Biochemist: A leucine just past a histidine-arginine-aspartate loop marks this site on CSON005956, a protein from Diptera. The binder is a nanobody, and both chains are numbered sequentially, without antibody numbering.

Target: MTLARNVTALSGKSAYLSCRVINLGNKTVSFVRHRDLHILTVGTYTYTSDQRFTATYHRDINEWTLQIKWAQKRDAGAYECQISTQPVKSFSIDLNIVGKLHIKQKKISSSNFYLVEY

Starting nanobody: QVQLQESGGGTVQPGGSLKLSCSAAPETNVFEGTVGWFRQAPGQEREFVAGIIMLLRSRYYADSVKGRFTISRDNAMNAVYLQMNSVKAEDTAVYYCAARSPDNRKAGEDYFDYWGQGTQVTVSS

Backbone model:
Amino acid sequence: MTLARNVTALSGKSAYLSCRVINLGNKTVSFVRHRDLHILTVGTYTYTSDQRFTATYHRDINEWTLQIKWAQKRDAGAYECQISTQPVKSFSIDLNIVGKLHIKQKKISSSNFYLVEY
Amino acid sequence: QVQLQESGGGTVQPGGSLKLSCSAAPETNVFEGTVGWFRQAPGQEREFVAGIIMLLRSRYYADSVKGRFTISRDNAMNAVYLQMNSVKAEDTAVYYCAARSPDNRKAGEDYFDYWGQGTQVTVSS
Repeated sequence: MTLARNVTALSGKSAYLSCRVINLGNKTVSFVRHRDLHILTVGTYTYTSDQRFTATYHRDINEWTLQIKWAQKRDAGAYECQISTQPVKSFSIDLNIVGKLHIKQKKISSSNFYLVEY
Repeated sequence: QVQLQESGGGTVQPGGSLKLSCSAAPETNVFEGTVGWFRQAPGQEREFVAGIIMLLRSRYYADSVKGRFTISRDNAMNAVYLQMNSVKAEDTAVYYCAARSPDNRKAGEDYFDYWGQGTQVTVSS
């Protein structure tokens, strides 16, 4: 069961990509970006030199979450969480980045998304 | 200086198959980090096709080629292959192989250490 195959985030805000992993044992979960085959995180260790990426493990729901701070249009694309099993198992997540927020707004909406085009 | 050499390009009918090869000198360790295949059609940006990250022992594919293309490595021949099956007109492009050493943690296509010169694949009736 996958949590989300498509994730949408606002430009300039954090994006959160999650995968659920049960029966992990001593295996490692890694996040990889497809566009340049870049290793982002290995376990909770941020492998990439880009410090905007952080992986967190939520033990009670067996969920690994990748946070991308200050997400930008260039961050859009496919990402993969991968488990170091033999053979390797992986789960792909497509990230979409939309609009820029530039409007001051009263909090009367339950939505966390504001789409504004310059 | 390490040189990557692509071969196997050519003309193929839609639905057909083609196998691309990327090789390097036998003594080099160029394929021990990350290897990838990229392609560029006229007037388009270069795009990711398939790759292997050796540290993670995993293979990755663009959605447009999943199920049709297979990347593989032959350690003895110091070569990487792209098996292209069920090819479509939109697969027409110059295909490049690229390699990034295991020590290189920089992001982006600009940070692949080695690139081949490219091989043309043309899918036509």

Structural biologist: That is target Leu37, contacted by binder Thr34, Phe48, Ile53 and Tyr60. All structures and binding effects here are computed, not measured. Mutations are in the binder, and each mutant is compared with the parent, the best design so far.

Biochemist: What does L56S/P102V/G108I do?

Structural biologist: Computed binding goes down sharply. In the parent, CDR2's Leu56 rests against target Ser30, Ile39 and Gln82, while CDR3's Pro102 and Gly108 only graze the target. Serine offers less hydrophobic surface, but the mutant has no reliable pose to confirm that explanation.

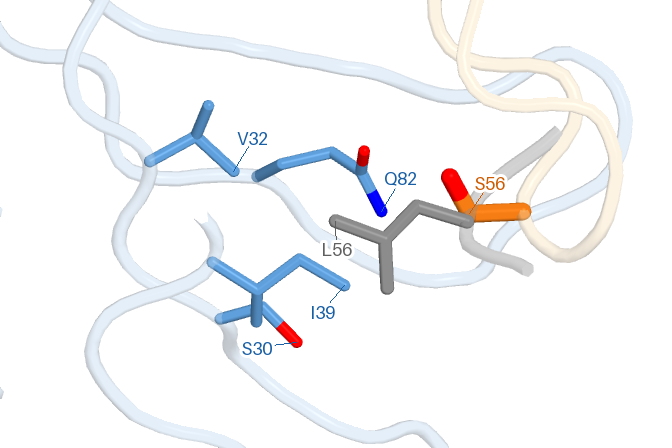
L56S overlaid on the parent's pose near target Ser30, Ile39 and Gln82, with the old side chain gray, the new orange and the target blue. In every panel, a dashed line is a polar contact in that particular model; the text follows the consensus of the predictions, so the two can differ.

Biochemist: And L56P/R105K?

Structural biologist: It badly underperforms in silico, with no dependable placement. Binder Arg105 in CDR3 normally hydrogen-bonds to target His38 and Tyr45 and lies against Tyr47. Lysine keeps the charge but lacks the flat guanidinium group, and proline may distort CDR2.

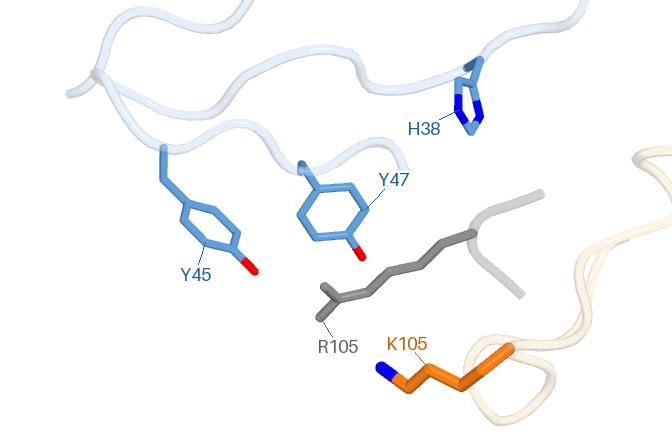
R105K overlaid on the parent's pose near target His38, Tyr45 and Tyr47.

Biochemist: How about L55M/L56P/R100W?

Structural biologist: The combination is predicted to be very harmful, and its pose is uncertain. It replaces both leucines touching target Ile39, plus the CDR3 arginine that hydrogen-bonds to the backbone of target Asp36 and Leu37. Any of these could matter.

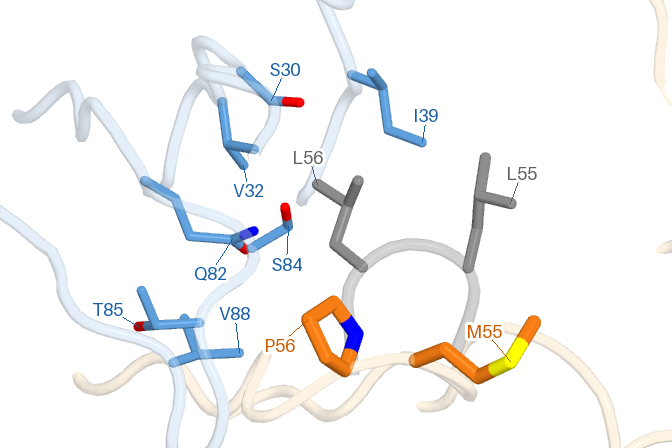
L56P and L55M overlaid on the parent's pose near target Val32, Ile39 and Gln82.

Biochemist: T34I/V35I/E109D?

Structural biologist: Computed binding goes down. In CDR1, Thr34 sits against target Leu37 and Val35 brushes it, while CDR3's Glu109 has no lasting partner. Isoleucines might crowd that spot, though the model is too uncertain to say.

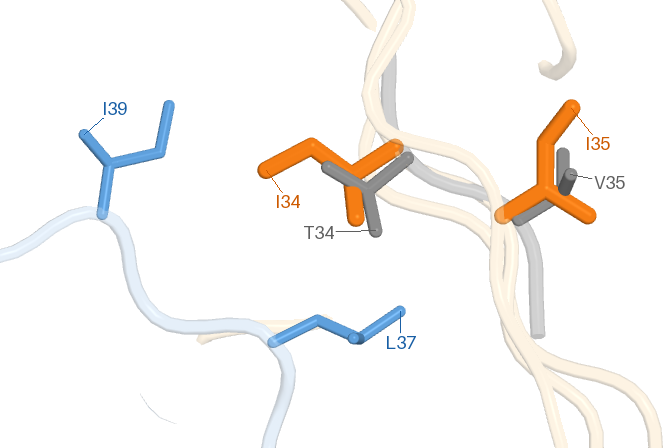
T34I and V35I beside target Leu37 and Ile39.

Biochemist: What about G51N/I52F/A107V?

Structural biologist: It underperforms heavily in silico and finds no convincing pose. Binder Gly51 and Ile52 skim target Leu37, and binder Ala107 skims target Arg33, Asp36 and His38. All three grow, so space may be short.

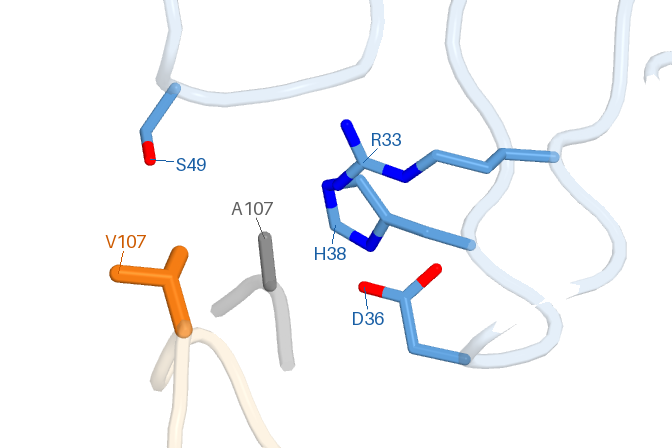
A107V overlaid on the parent's pose near target Arg33, Asp36 and His38.

Biochemist: And L56N/F112K?

Structural biologist: Computed binding goes far down. CDR3 loses the ring lying against target Asp36, and CDR2 gets a polar amide beside target Ile39. Lysine could in principle pair with the aspartate, but no trustworthy pose emerges.

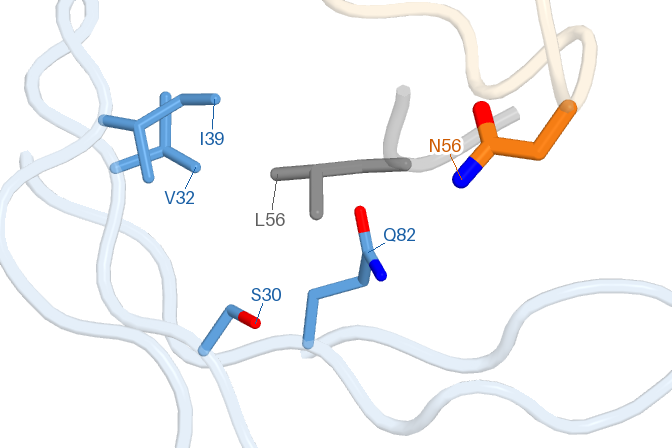
L56N overlaid on the parent's pose near target Ser30, Ile39 and Gln82.

Biochemist: How does T34N/A107Y/F112S fare?

Structural biologist: It is predicted to be strongly harmful, with the binding mode unresolved. Serine removes that same ring, tyrosine adds bulk near target Asp36, and asparagine puts an amide by target Leu37. Their effects cannot be separated.

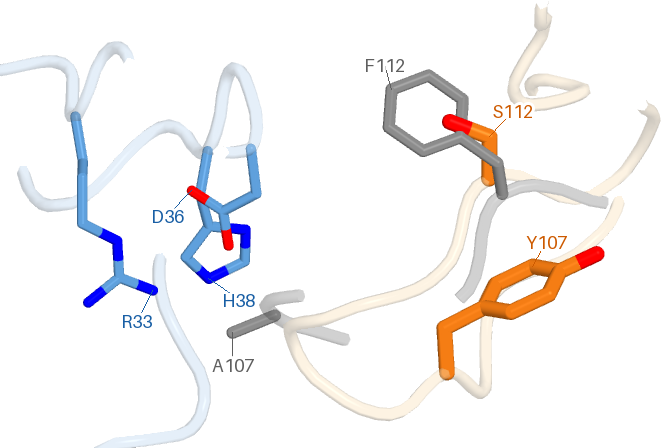
A107Y and F112S overlaid on the parent's pose near target Arg33, Asp36 and His38.

Biochemist: L56N/R57W/R105V?

Structural biologist: It greatly underperforms in silico, again without a credible pose. Binder Arg57 only brushes target Gln86 and Val88, so I suspect the other two more. Asparagine sacrifices hydrophobic packing, and valine's side chain cannot hydrogen-bond to target Tyr45.

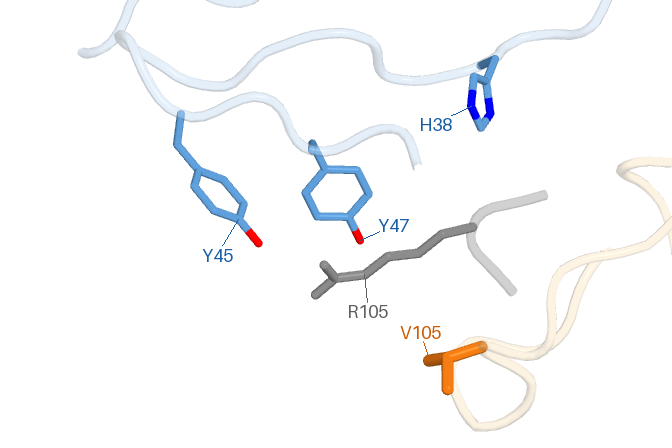
R105V overlaid on the parent's pose near target His38, Tyr45 and Tyr47.

Biochemist: What happens with Y60Q/F112Y?

Structural biologist: Computed binding goes up, making this the parent. Binder Tyr112 still lies against target Asp36 and now hydrogen-bonds to its backbone, while binder Tyr111 gains contact with target His38. In CDR2, Gln60 keeps target Leu37 but gives up Val32, Glu80 and Gln82. The new hydroxyl may outweigh those losses, though neither mutation is tested alone.

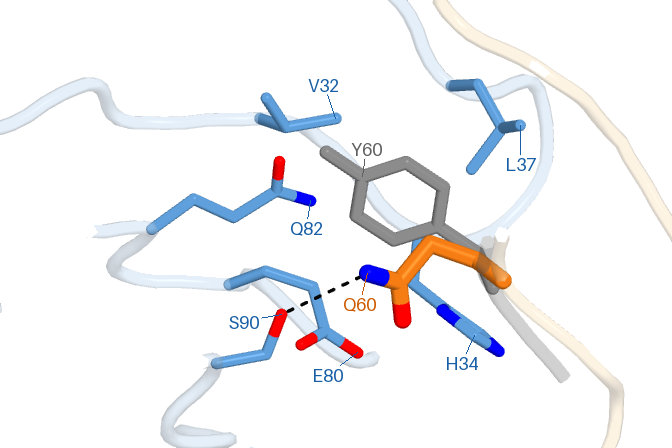
Y60Q among target Val32, Leu37, Glu80 and Gln82.

Biochemist: And T28S/M54R/L55I?

Structural biologist: It is predicted to be harmful. Binder positions 28 and 54 have no stable target contacts before or after. Binder Ile55 keeps target Tyr47 but loses Ile39, suggesting that leucine's branching suits this patch better.

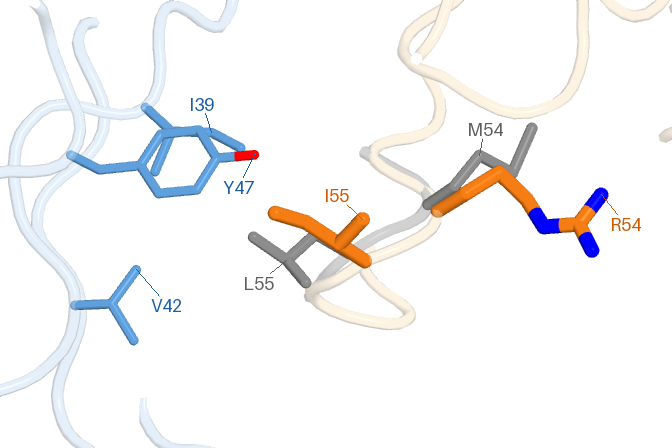
L55I and M54R with target Ile39, Val42 and Tyr47.

Biochemist: What about V35T/Q60Y/E109L?

Structural biologist: It outperforms the parent by a wide margin in silico and replaces it. Restored binder Tyr60 covers target Val32, Leu37 and Glu80 and hydrogen-bonds to Gln82. Binder Leu109 and framework Phe38 now pack against target Asp36, while binder Thr35 just reaches target Leu37. Removing a glutamate near that aspartate may also ease repulsion. The credit stays with the group.

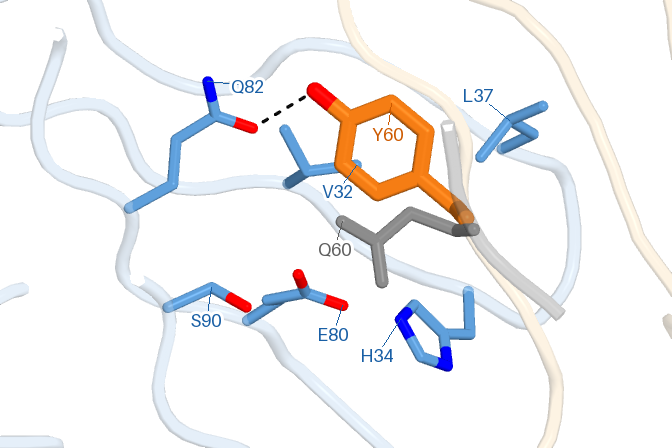
Q60Y among target Val32, Leu37, Glu80 and Gln82.

Biochemist: I52L/S58D/Y112G?

Structural biologist: Computed binding goes down steeply, and the pose becomes unreliable. Glycine removes both ring and hydroxyl beside target Asp36. Aspartate brings a charge where CDR2's Ser58 hydrogen-bonds to target Gln82, and binder Ile52 has little contact to lose.

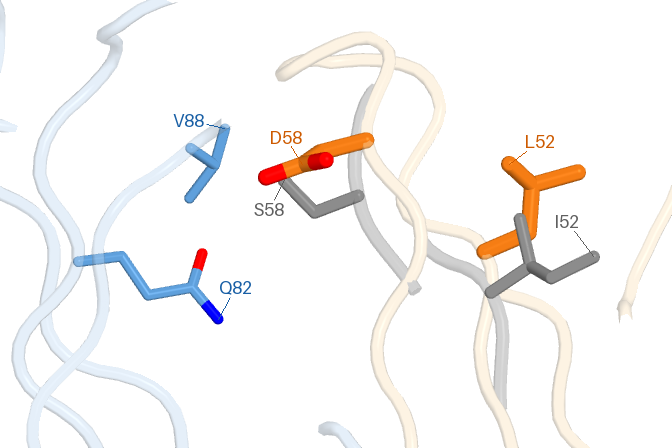
S58D and I52L with target Gln82 and Val88.

Biochemist: And R100G/G108D/L109I, all in CDR3?

Structural biologist: These are predicted to be highly harmful, leaving no clear pose. In this parent, Arg100 hydrogen-bonds to target His38, while Gly108's backbone hydrogen-bonds to target Asp36 and Leu109 packs against it. Deleting the arginine side chain and adding an acid plausibly spoils the fit to that aspartate.

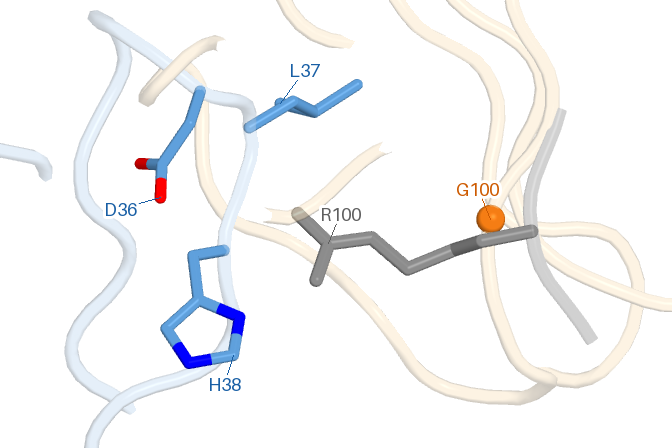
R100G overlaid on the parent's pose near target Asp36, Leu37 and His38.

Biochemist: How does M54R/S58G/K106R do?

Structural biologist: It outperforms the parent in silico and is carried forward. The contacts do not explain why. Binder Arg54 has no regular partner, binder Arg106 grazes target His38 and Ser49 as lysine did, and binder Gly58 loses serine's hydrogen bond to target Gln82.

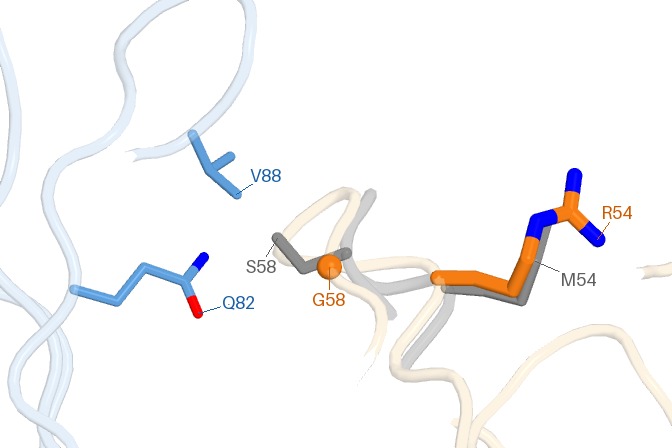
S58G and M54R with target Gln82 and Val88.

Biochemist: What about T35V/G58S/L109E?

Structural biologist: Computed binding goes down a long way with these reversions. Binder Ser58 regains its bond to target Gln82, but binder Glu109 leaves target Asp36, and binder Val35 touches as lightly as threonine. Binder Phe48 and Leu56 also lose target His34 and Ile39, respectively. Lost packing probably outweighs the recovered bond.

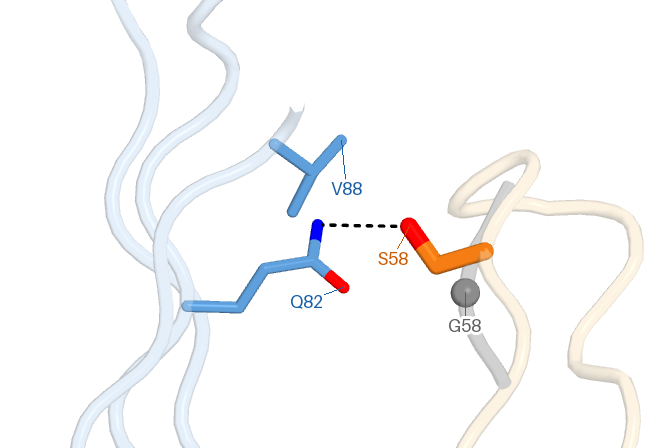
G58S beside target Gln82 and Val88.

Biochemist: I52V/L109A/Y112F?

Structural biologist: It underperforms in silico. Binder Val52 still only brushes target Leu37, but binder Ala109 no longer reaches target Asp36. Binder Phe112 touches both yet lacks the hydrogen-bonding hydroxyl. CDR3 also loses hydrogen bonds to target His38 and Tyr47, suggesting a wider loosening.

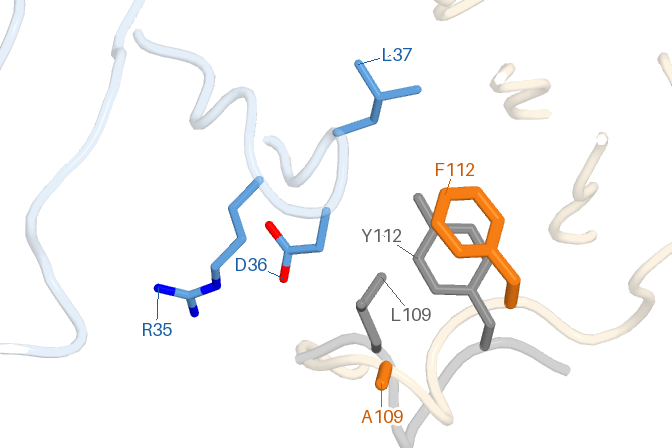
Y112F and L109A beside target Arg35, Asp36 and Leu37.

Biochemist: And L55P/Y60F/A107W?

Structural biologist: The set is predicted to be severely harmful, and its placement is doubtful. Proline replaces the leucine spanning target Ile39 and Tyr47, phenylalanine cannot supply tyrosine's hydrogen bond to target Gln82, and tryptophan may crowd target Asp36 and His38.

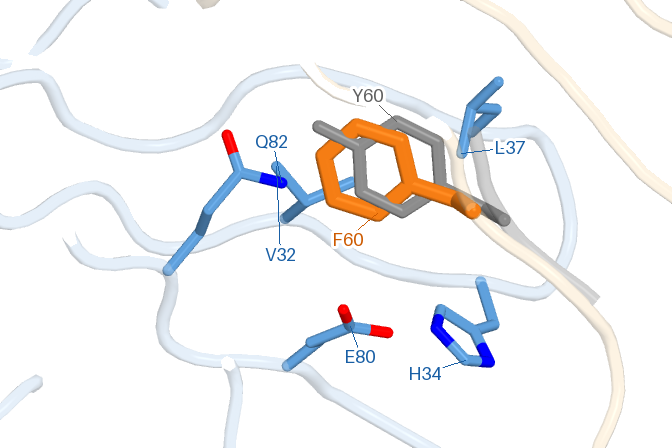
Y60F among target Val32, Leu37, Glu80 and Gln82.

Biochemist: L55I/Y60K?

Structural biologist: Computed binding goes down markedly. Binder Lys60 forms a salt bridge with target Glu80 and still hydrogen-bonds to Gln82, but loses Val32. Binder Ile55 only skims target Ile39 and Tyr47. The charge pair apparently cannot repay the lost packing.

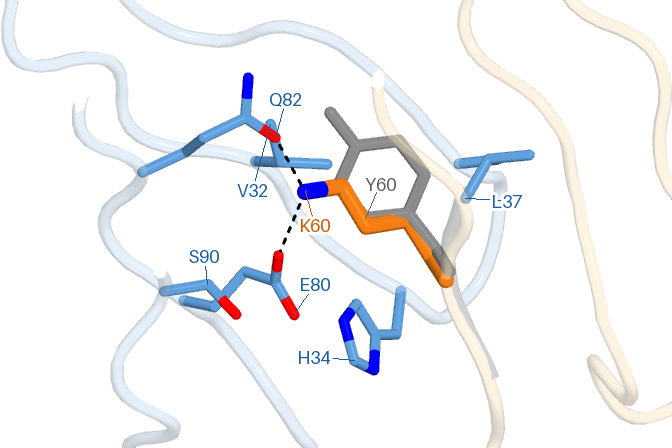
Y60K among target Val32, Leu37, Glu80 and Gln82.

Biochemist: Which design is best overall?

Structural biologist: The one carrying V35T/M54R/S58G/K106R/E109L/F112Y. It far outperforms the start in silico, with a confidently predicted interface.

Final nanobody: QVQLQESGGGTVQPGGSLKLSCSAAPETNVFEGTTGWFRQAPGQEREFVAGIIRLLRGRYYADSVKGRFTISRDNAMNAVYLQMNSVKAEDTAVYYCAARSPDNRRAGLDYYDYWGQGTQVTVSS

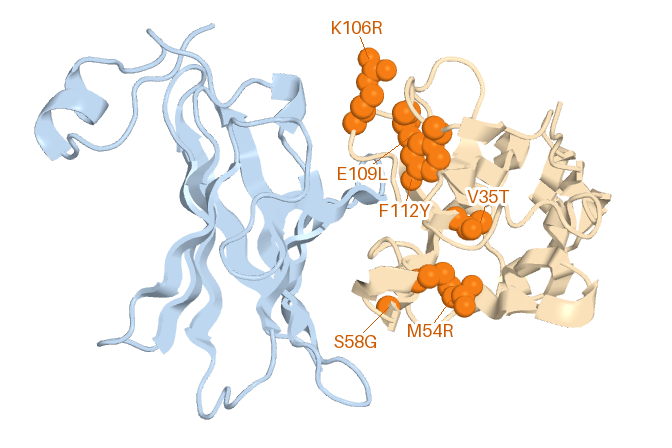
The final complex, with the target pale blue, the binder pale orange and the side chains changed from the start as orange spheres.

Biochemist: What does this target want from a binder?

Structural biologist: The predictions favor hydrophobic cover over target Val32, Leu37 and Ile39, supplied by binder Phe48, Ile53, Leu55, Leu56 and Tyr60, with Tyr60 also hydrogen-bonding to target Gln82. Around target Asp36, they favor binder Gly108, hydrophobic Leu109, and Tyr112 with both ring and hydroxyl. They also favor keeping binder Arg100 by target His38, and binder Arg105 along target His38, Tyr45 and Tyr47.

They disfavor proline or isoleucine at binder position 55, proline or polar residues at 56, bulk at 107, acids at 108 or 109, and losing the ring at 112. Since every mutant combines mutations, these single-position preferences remain inferences.